Biochemist: The target is a YcfA-like protein from Bacillota.

Its sequence is: MGKFEKLLKRFNQHPVPLDISYQEAARLLLVIGCSMRKRSGSHRVFTYLGYSKLIVLMENENLRPYQVQDIKDLLKYIGIKAR

The starting minibinder is: GRRLRRARREARIFRDFLRLLAKSMSGRASRAFRRFARRAKRIANAPAASARRLRRALRRLFRRVRRFFRRNGLPRPLQSLRNLRRAFFGREDQ

Structural biologist: Every structure and change in binding we discuss is computed, and none is measured.

Biochemist: In your opinion, does Ser80Ile push the binder's predicted affinity up or down?

Structural biologist: Far down. Ser80, in the binder's helix 4, rests against target Tyr48 and hydrogen-bonds to both that residue and the backbone of target Ile32. With isoleucine, the binder cannot be placed reliably on the target. Losing the hydroxyl and adding branched bulk probably disrupts a snug polar site. The starting design remains our reference.

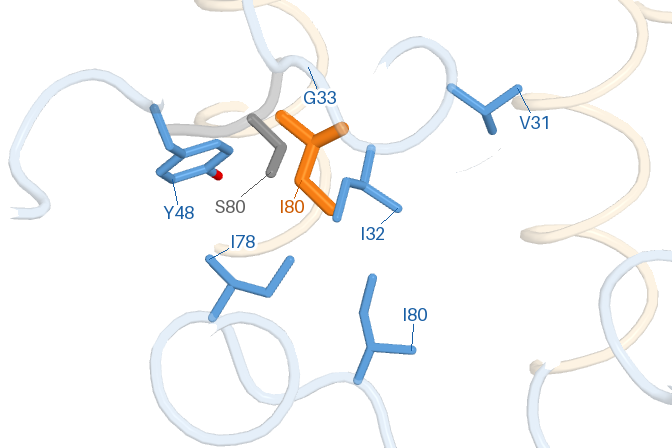
Ser80Ile with target Ile32, Gly33 and Tyr48, showing the old side chain in gray, the new one in orange and target residues in blue. The close-ups each come from a single predicted structure, whose polar contacts are dashed; only those that persist from model to model count as bonds in the text.

Biochemist: Is binding better after Phe17Ala and Leu84Ile together, or not?

Structural biologist: It's predicted to be much worse. Binder Phe17, in helix 1, only grazes target Val31 and Ile32, while Leu84, in helix 4, lies against target Gly33. The mutant has no dependable bound arrangement. Removing the ring may leave a cavity, and isoleucine branches closer to the backbone than leucine, but I can't divide the blame.

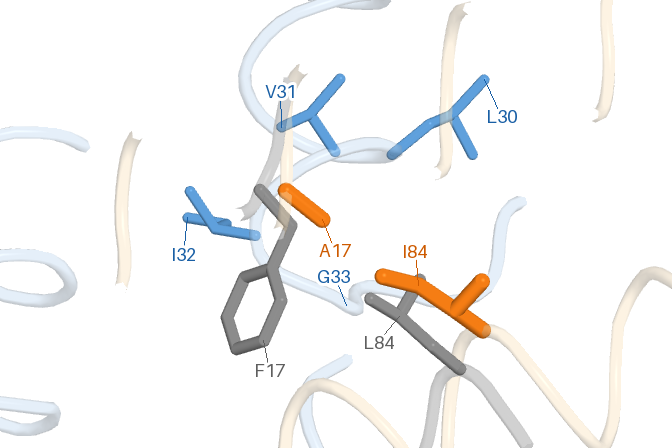
Leu84Ile and Phe17Ala with target Leu30, Val31, Ile32 and Gly33.

Biochemist: Tell me whether Asn83Pro hurts or helps binding.

Structural biologist: It hurts predicted binding badly. Binder Asn83 sits against target Gly33 and hydrogen-bonds to its backbone. Proline cannot donate that bond and tends to distort helices, so it may also unsettle its neighbors in helix 4. The mutant's position is too uncertain to describe new contacts.

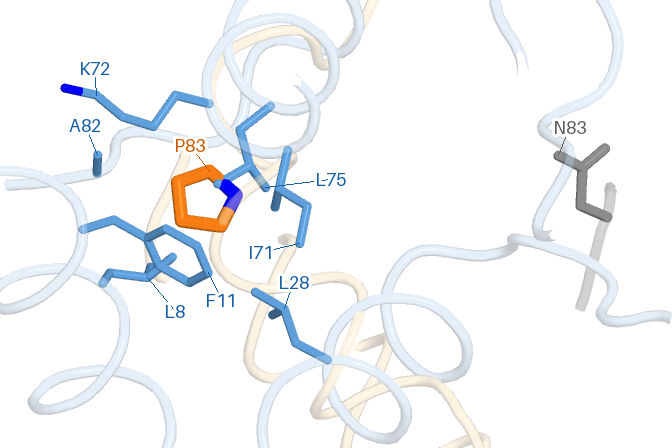
Asn83Pro laid onto the earlier design's pose, with target residues including Leu8, Phe11, Leu28 and Leu75.

Biochemist: Does the mutant with Arg9Asp and Ser24Thr gain or lose affinity compared with the reference?

Structural biologist: It gains predicted affinity, and both helix 1 swaps enter the reference. Binder Arg9 has no lasting contact, whereas Asp9 forms a salt bridge with target Arg27. At binder position 24, serine's hydrogen bond to the backbone of target Lys81 gives way to threonine packing against target Ile80. Complementary charge and an extra methyl group are both plausible benefits, though neither is tested alone.

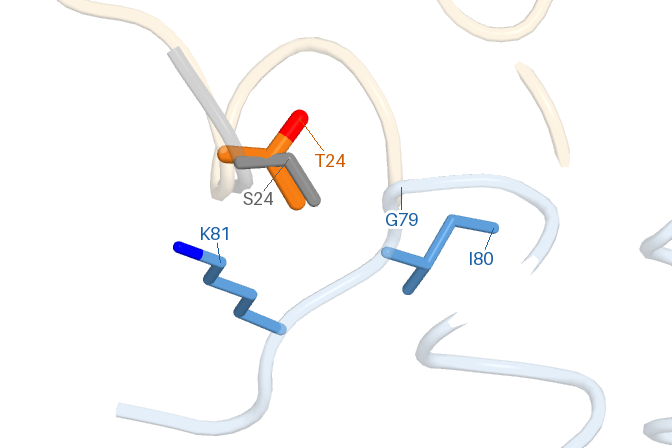
Ser24Thr with target Gly79, Ile80 and Lys81.

Biochemist: Is it true that Leu84Gln would leave binding unaffected?

Structural biologist: No, binding is expected to drop sharply. The binder trades leucine's packing against target Gly33 for a hydrogen bond to the backbone of target Val31. Glycine leaves room for a nonpolar side chain to lie close to the main chain. An amide must shed water to sit there, and the new bond may not repay that cost.

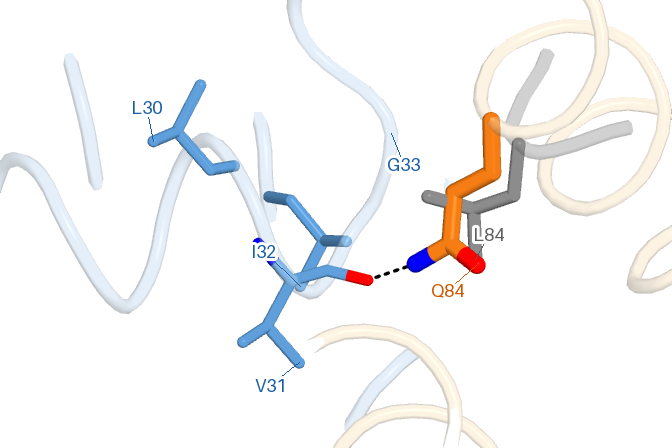
Leu84Gln with target Leu30, Val31, Ile32 and Gly33.

Biochemist: Is binding worse or better with Ile13Ala?

Structural biologist: Far worse, by prediction. Ile13, in the binder's helix 1, leans on target Arg27 and Val31, and with alanine no trustworthy complex emerges. A lone methyl group is probably too short to cover the valine and the hydrocarbon stretch of the arginine.

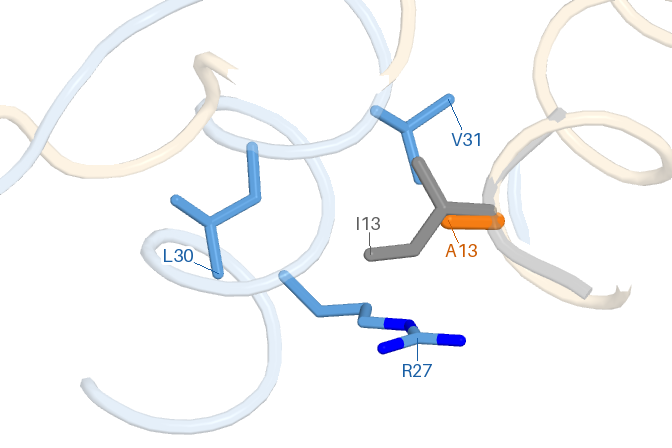
Ile13Ala laid onto the earlier design's pose, with target Arg27, Leu30 and Val31.

Biochemist: I'd welcome your view on whether Pro77Trp moves affinity up or down.

Structural biologist: Predicted affinity goes down. Binder Pro77, in the loop before helix 4, packs against target Ile80, and so does tryptophan, so the contacts don't explain the loss. Proline's rigid ring may help shape that loop.

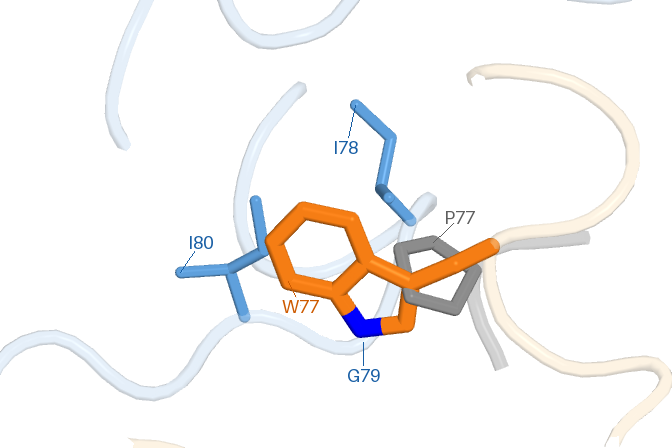
Pro77Trp with target Ile78, Gly79 and Ile80.

Biochemist: Is binding better after Thr24Val, or not?

Structural biologist: No, it's computed to be worse. Binder Thr24 sits against target Ile80, while valine only brushes target Leu8, Ile80 and Lys81. The side chains are nearly the same shape, but valine has a methyl in place of the hydroxyl. That suggests a polar group matters here, as does serine's earlier bond to the target backbone.

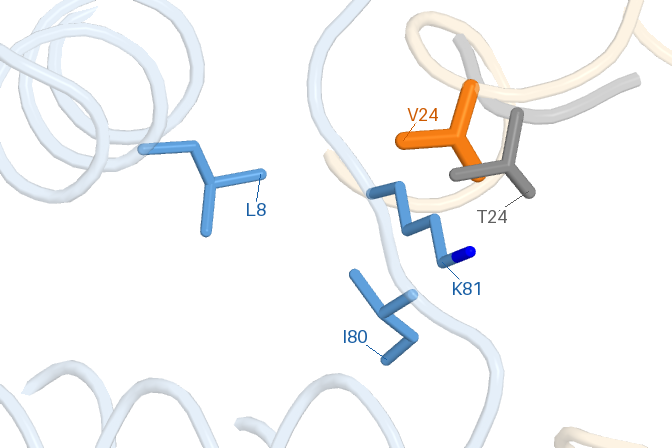
Thr24Val with target Leu8, Ile80 and Lys81.

Biochemist: Say whether Ala87Asn hurts or helps.

Structural biologist: It helps predicted binding and joins the reference. Ala87, in the binder's helix 4, makes no consistent contact. Asparagine reaches farther, hydrogen-bonding to the backbone of target Cys34 and to Ser35 in a target strand. Its amide can both donate and accept, and it seems to extend the polar contacts that binder Ser80 and Asn83 make along the same helix face.

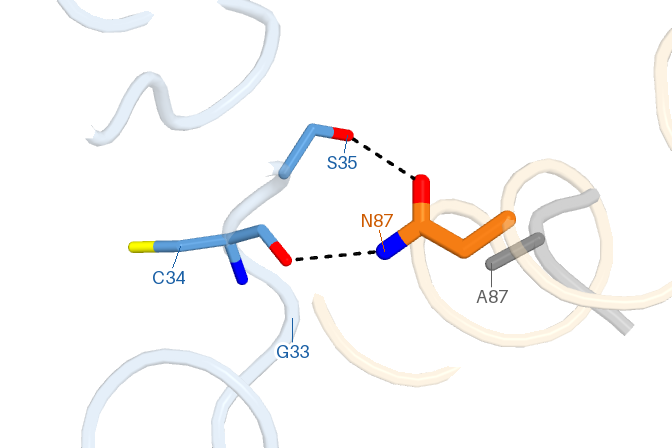
Ala87Asn with target Gly33, Cys34 and Ser35.

Biochemist: Explain whether the mutant with Leu18Phe and Arg19Lys gains or loses affinity against that reference.

Structural biologist: It's predicted to lose affinity. In the binder's helix 1, Arg19 touches target Met1, and the shorter lysine doesn't keep that contact. Neither residue at position 18 engages the target persistently. The lost contact could be responsible, but so could a bulky ring disturbing the binder's own packing.

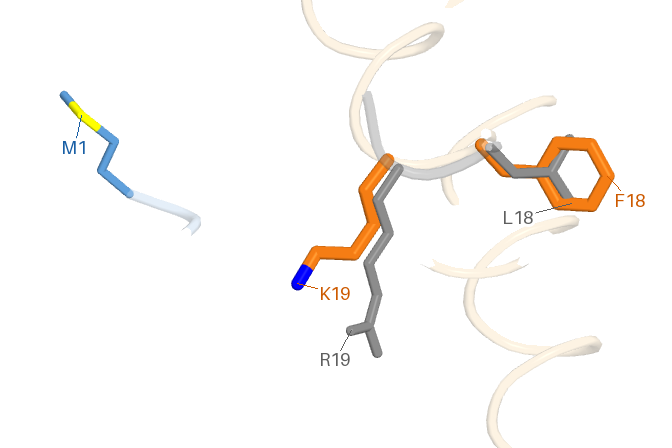
Arg19Lys and Leu18Phe with target Met1.

Biochemist: With Asn87 in place, would Leu84Gln leave binding unaffected?

Structural biologist: No, modelled binding drops. Here glutamine keeps the packing against target Gly33 and hydrogen-bonds to the backbones of target Leu30 and Val31, while binder Ser80 picks up packing against target Tyr48. Those added contacts don't account for a loss. The cost of burying a polar group remains my best guess.

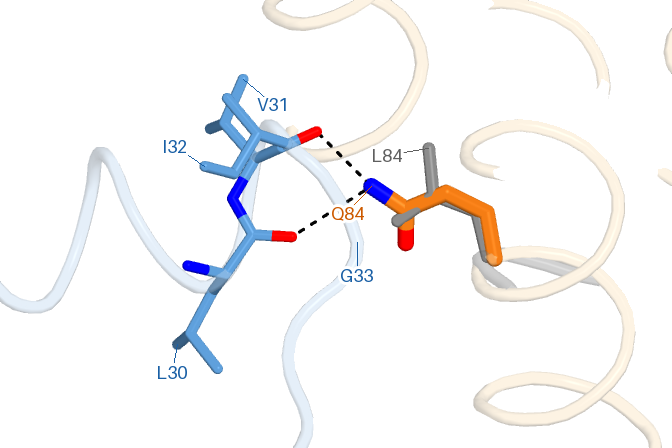
Leu84Gln with the target stretch from Leu30 to Gly33.

Biochemist: Is binding worse or better with Met25Phe?

Structural biologist: Better, in the prediction, so Phe25 enters the reference. Met25, in the loop after the binder's helix 1, has no stable target contact, and phenylalanine only skims target Arg83. More happens elsewhere: binder Ile13 gains packing against target Arg27, binder Leu20 against target Phe4, and binder Lys23 makes a backbone-to-backbone hydrogen bond with target Arg83.

Target Arg27 also loses an unfavorable approach by binder Arg15, along with its salt bridge to binder Asp16. I infer that the ring acts mostly indirectly, by adjusting how helix 1 sits.

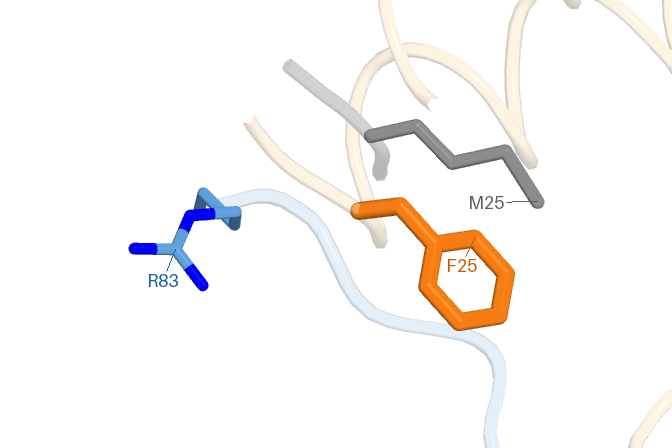
Met25Phe with target Arg83.

Biochemist: Do you think Phe17Met together with Leu84Ile pushes affinity up or down?

Structural biologist: Computed affinity goes steeply down. In the reference, binder Phe17 lightly touches target Val31, Ile32 and Ile80, and binder Leu84 covers target Gly33. The mutant has no convincing placement. Both mutants containing Ile84 fare badly, which casts suspicion on its branching, but both also remove Phe17, so the cause stays open.

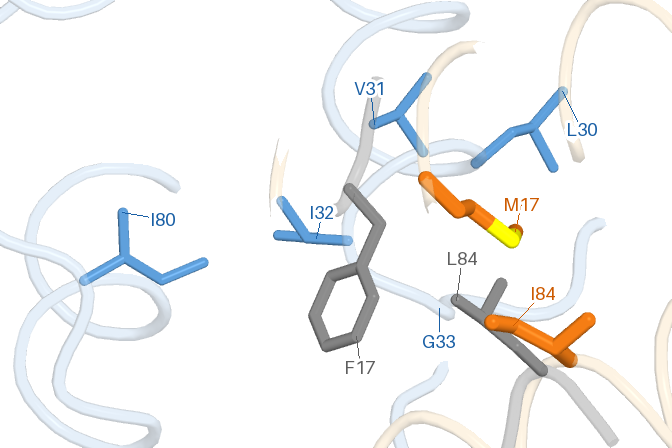
Phe17Met and Leu84Ile with target Val31, Ile32, Gly33 and Ile80.

Biochemist: Is binding better after Ser26Pro plus Leu84Gln, or not?

Structural biologist: It's predicted to be worse. In the binder's loop, Ser26 just reaches target Arg83, and proline packs against it more fully. Binder Gln84 exchanges packing against target Gly33 for a hydrogen bond to the backbone of target Val31. Its earlier showings make glutamine the likelier cause, though this pair alone can't settle that.

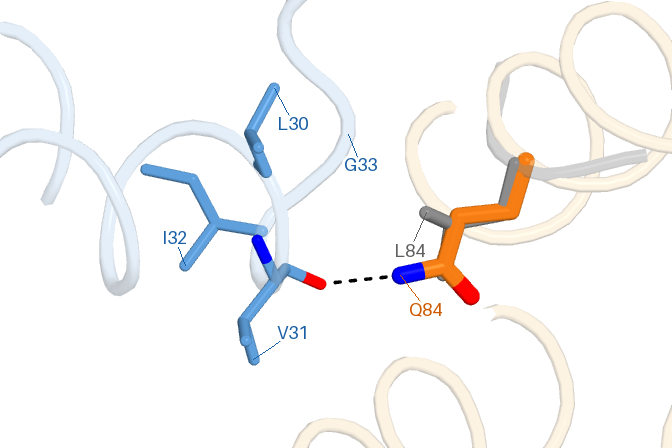
Leu84Gln with target residues Leu30 through Gly33.

Biochemist: Say whether Leu84Gln alone hurts or helps the current reference.

Structural biologist: It hurts predicted binding, so glutamine needs no accompanying swap to cause a loss. Again it bonds to the backbone of target Val31 and gives up Gly33. Target Arg83 also switches its hydrogen bond from the backbone of binder Lys23 to that of Thr24. Leucine comes out ahead in every background tried, consistent with a preference for a nonpolar side chain.

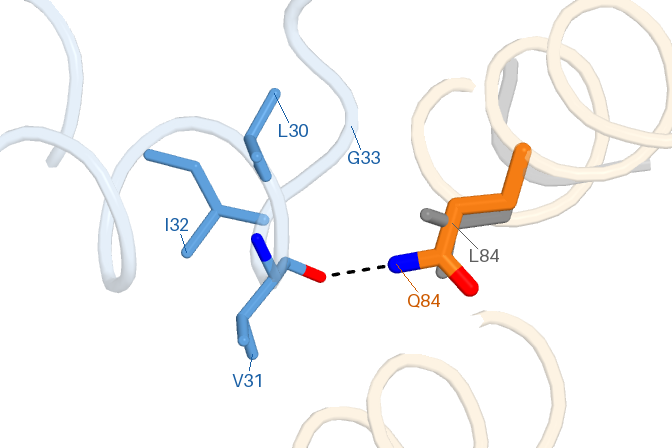
Leu84Gln shown with target Leu30, Val31, Ile32 and Gly33.

Biochemist: Does the Ser26Pro mutant gain or lose affinity relative to the reference?

Structural biologist: Neither; predicted affinity is about the same, and the reference keeps serine. Proline turns a glancing contact with target Arg83 into fuller packing, to no evident benefit. That arginine ends the target chain and may be too mobile to reward it. This also points to Gln84 as the liability in the paired mutant.

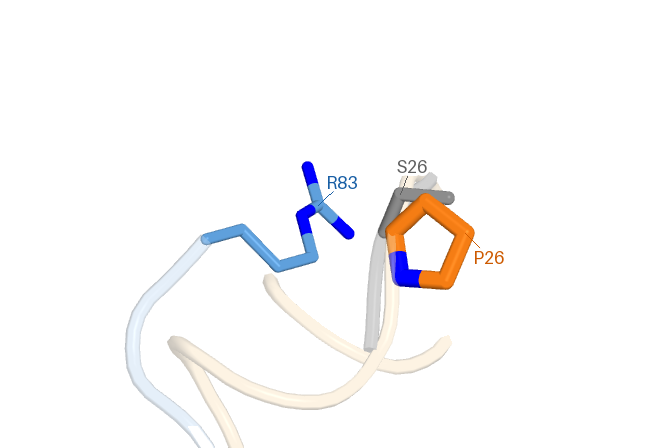
Ser26Pro with target Arg83.

Biochemist: Which design is best overall?

Structural biologist: The one carrying Arg9Asp, Ser24Thr, Met25Phe and Ala87Asn. It is predicted to bind far better than the starting design, and its interface is modelled with confidence.

Its sequence is: GRRLRRARDEARIFRDFLRLLAKTFSGRASRAFRRFARRAKRIANAPAASARRLRRALRRLFRRVRRFFRRNGLPRPLQSLRNLRRNFFGREDQ

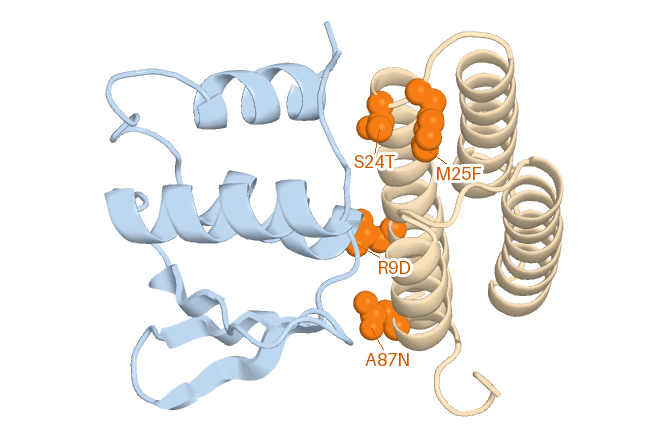
The whole final complex, with the target in pale blue, the binder in pale orange and side chains that differ from the start as orange spheres.

Biochemist: What does this target want from a binder?

Structural biologist: On the binder's helix 4, the predictions favor compact polar side chains that bond to the target backbone from Ile32 to Cys34. These are Ser80, Asn83 and Asn87, with Ser80 also engaging target Tyr48 and Asn87 reaching target Ser35. Beside them, nonpolar Leu84 is preferred over target Gly33.

On helix 1, they favor a sizable hydrophobic residue at 13 against target Arg27 and Val31, and a hydroxyl at 24, where threonine bonds to the backbone of target Lys81 in the final complex. An acid at 9 pairs with target Arg27, though its separate contribution is unknown. Binder Asp16, Leu20 and Lys23 complete that face around target Phe4 and Glu5, but go unvaried. In the binder's loops, Phe25 and Pro77 are preferred.

The predictions disfavor isoleucine at 80, proline at 83, alanine at 13, valine at 24 and tryptophan at 77. Swaps at 17, 18 and 19, and isoleucine at 84, warrant caution, although they appear only in pairs. Most consistently, they disfavor glutamine at 84, where new hydrogen bonds never make up for losing leucine.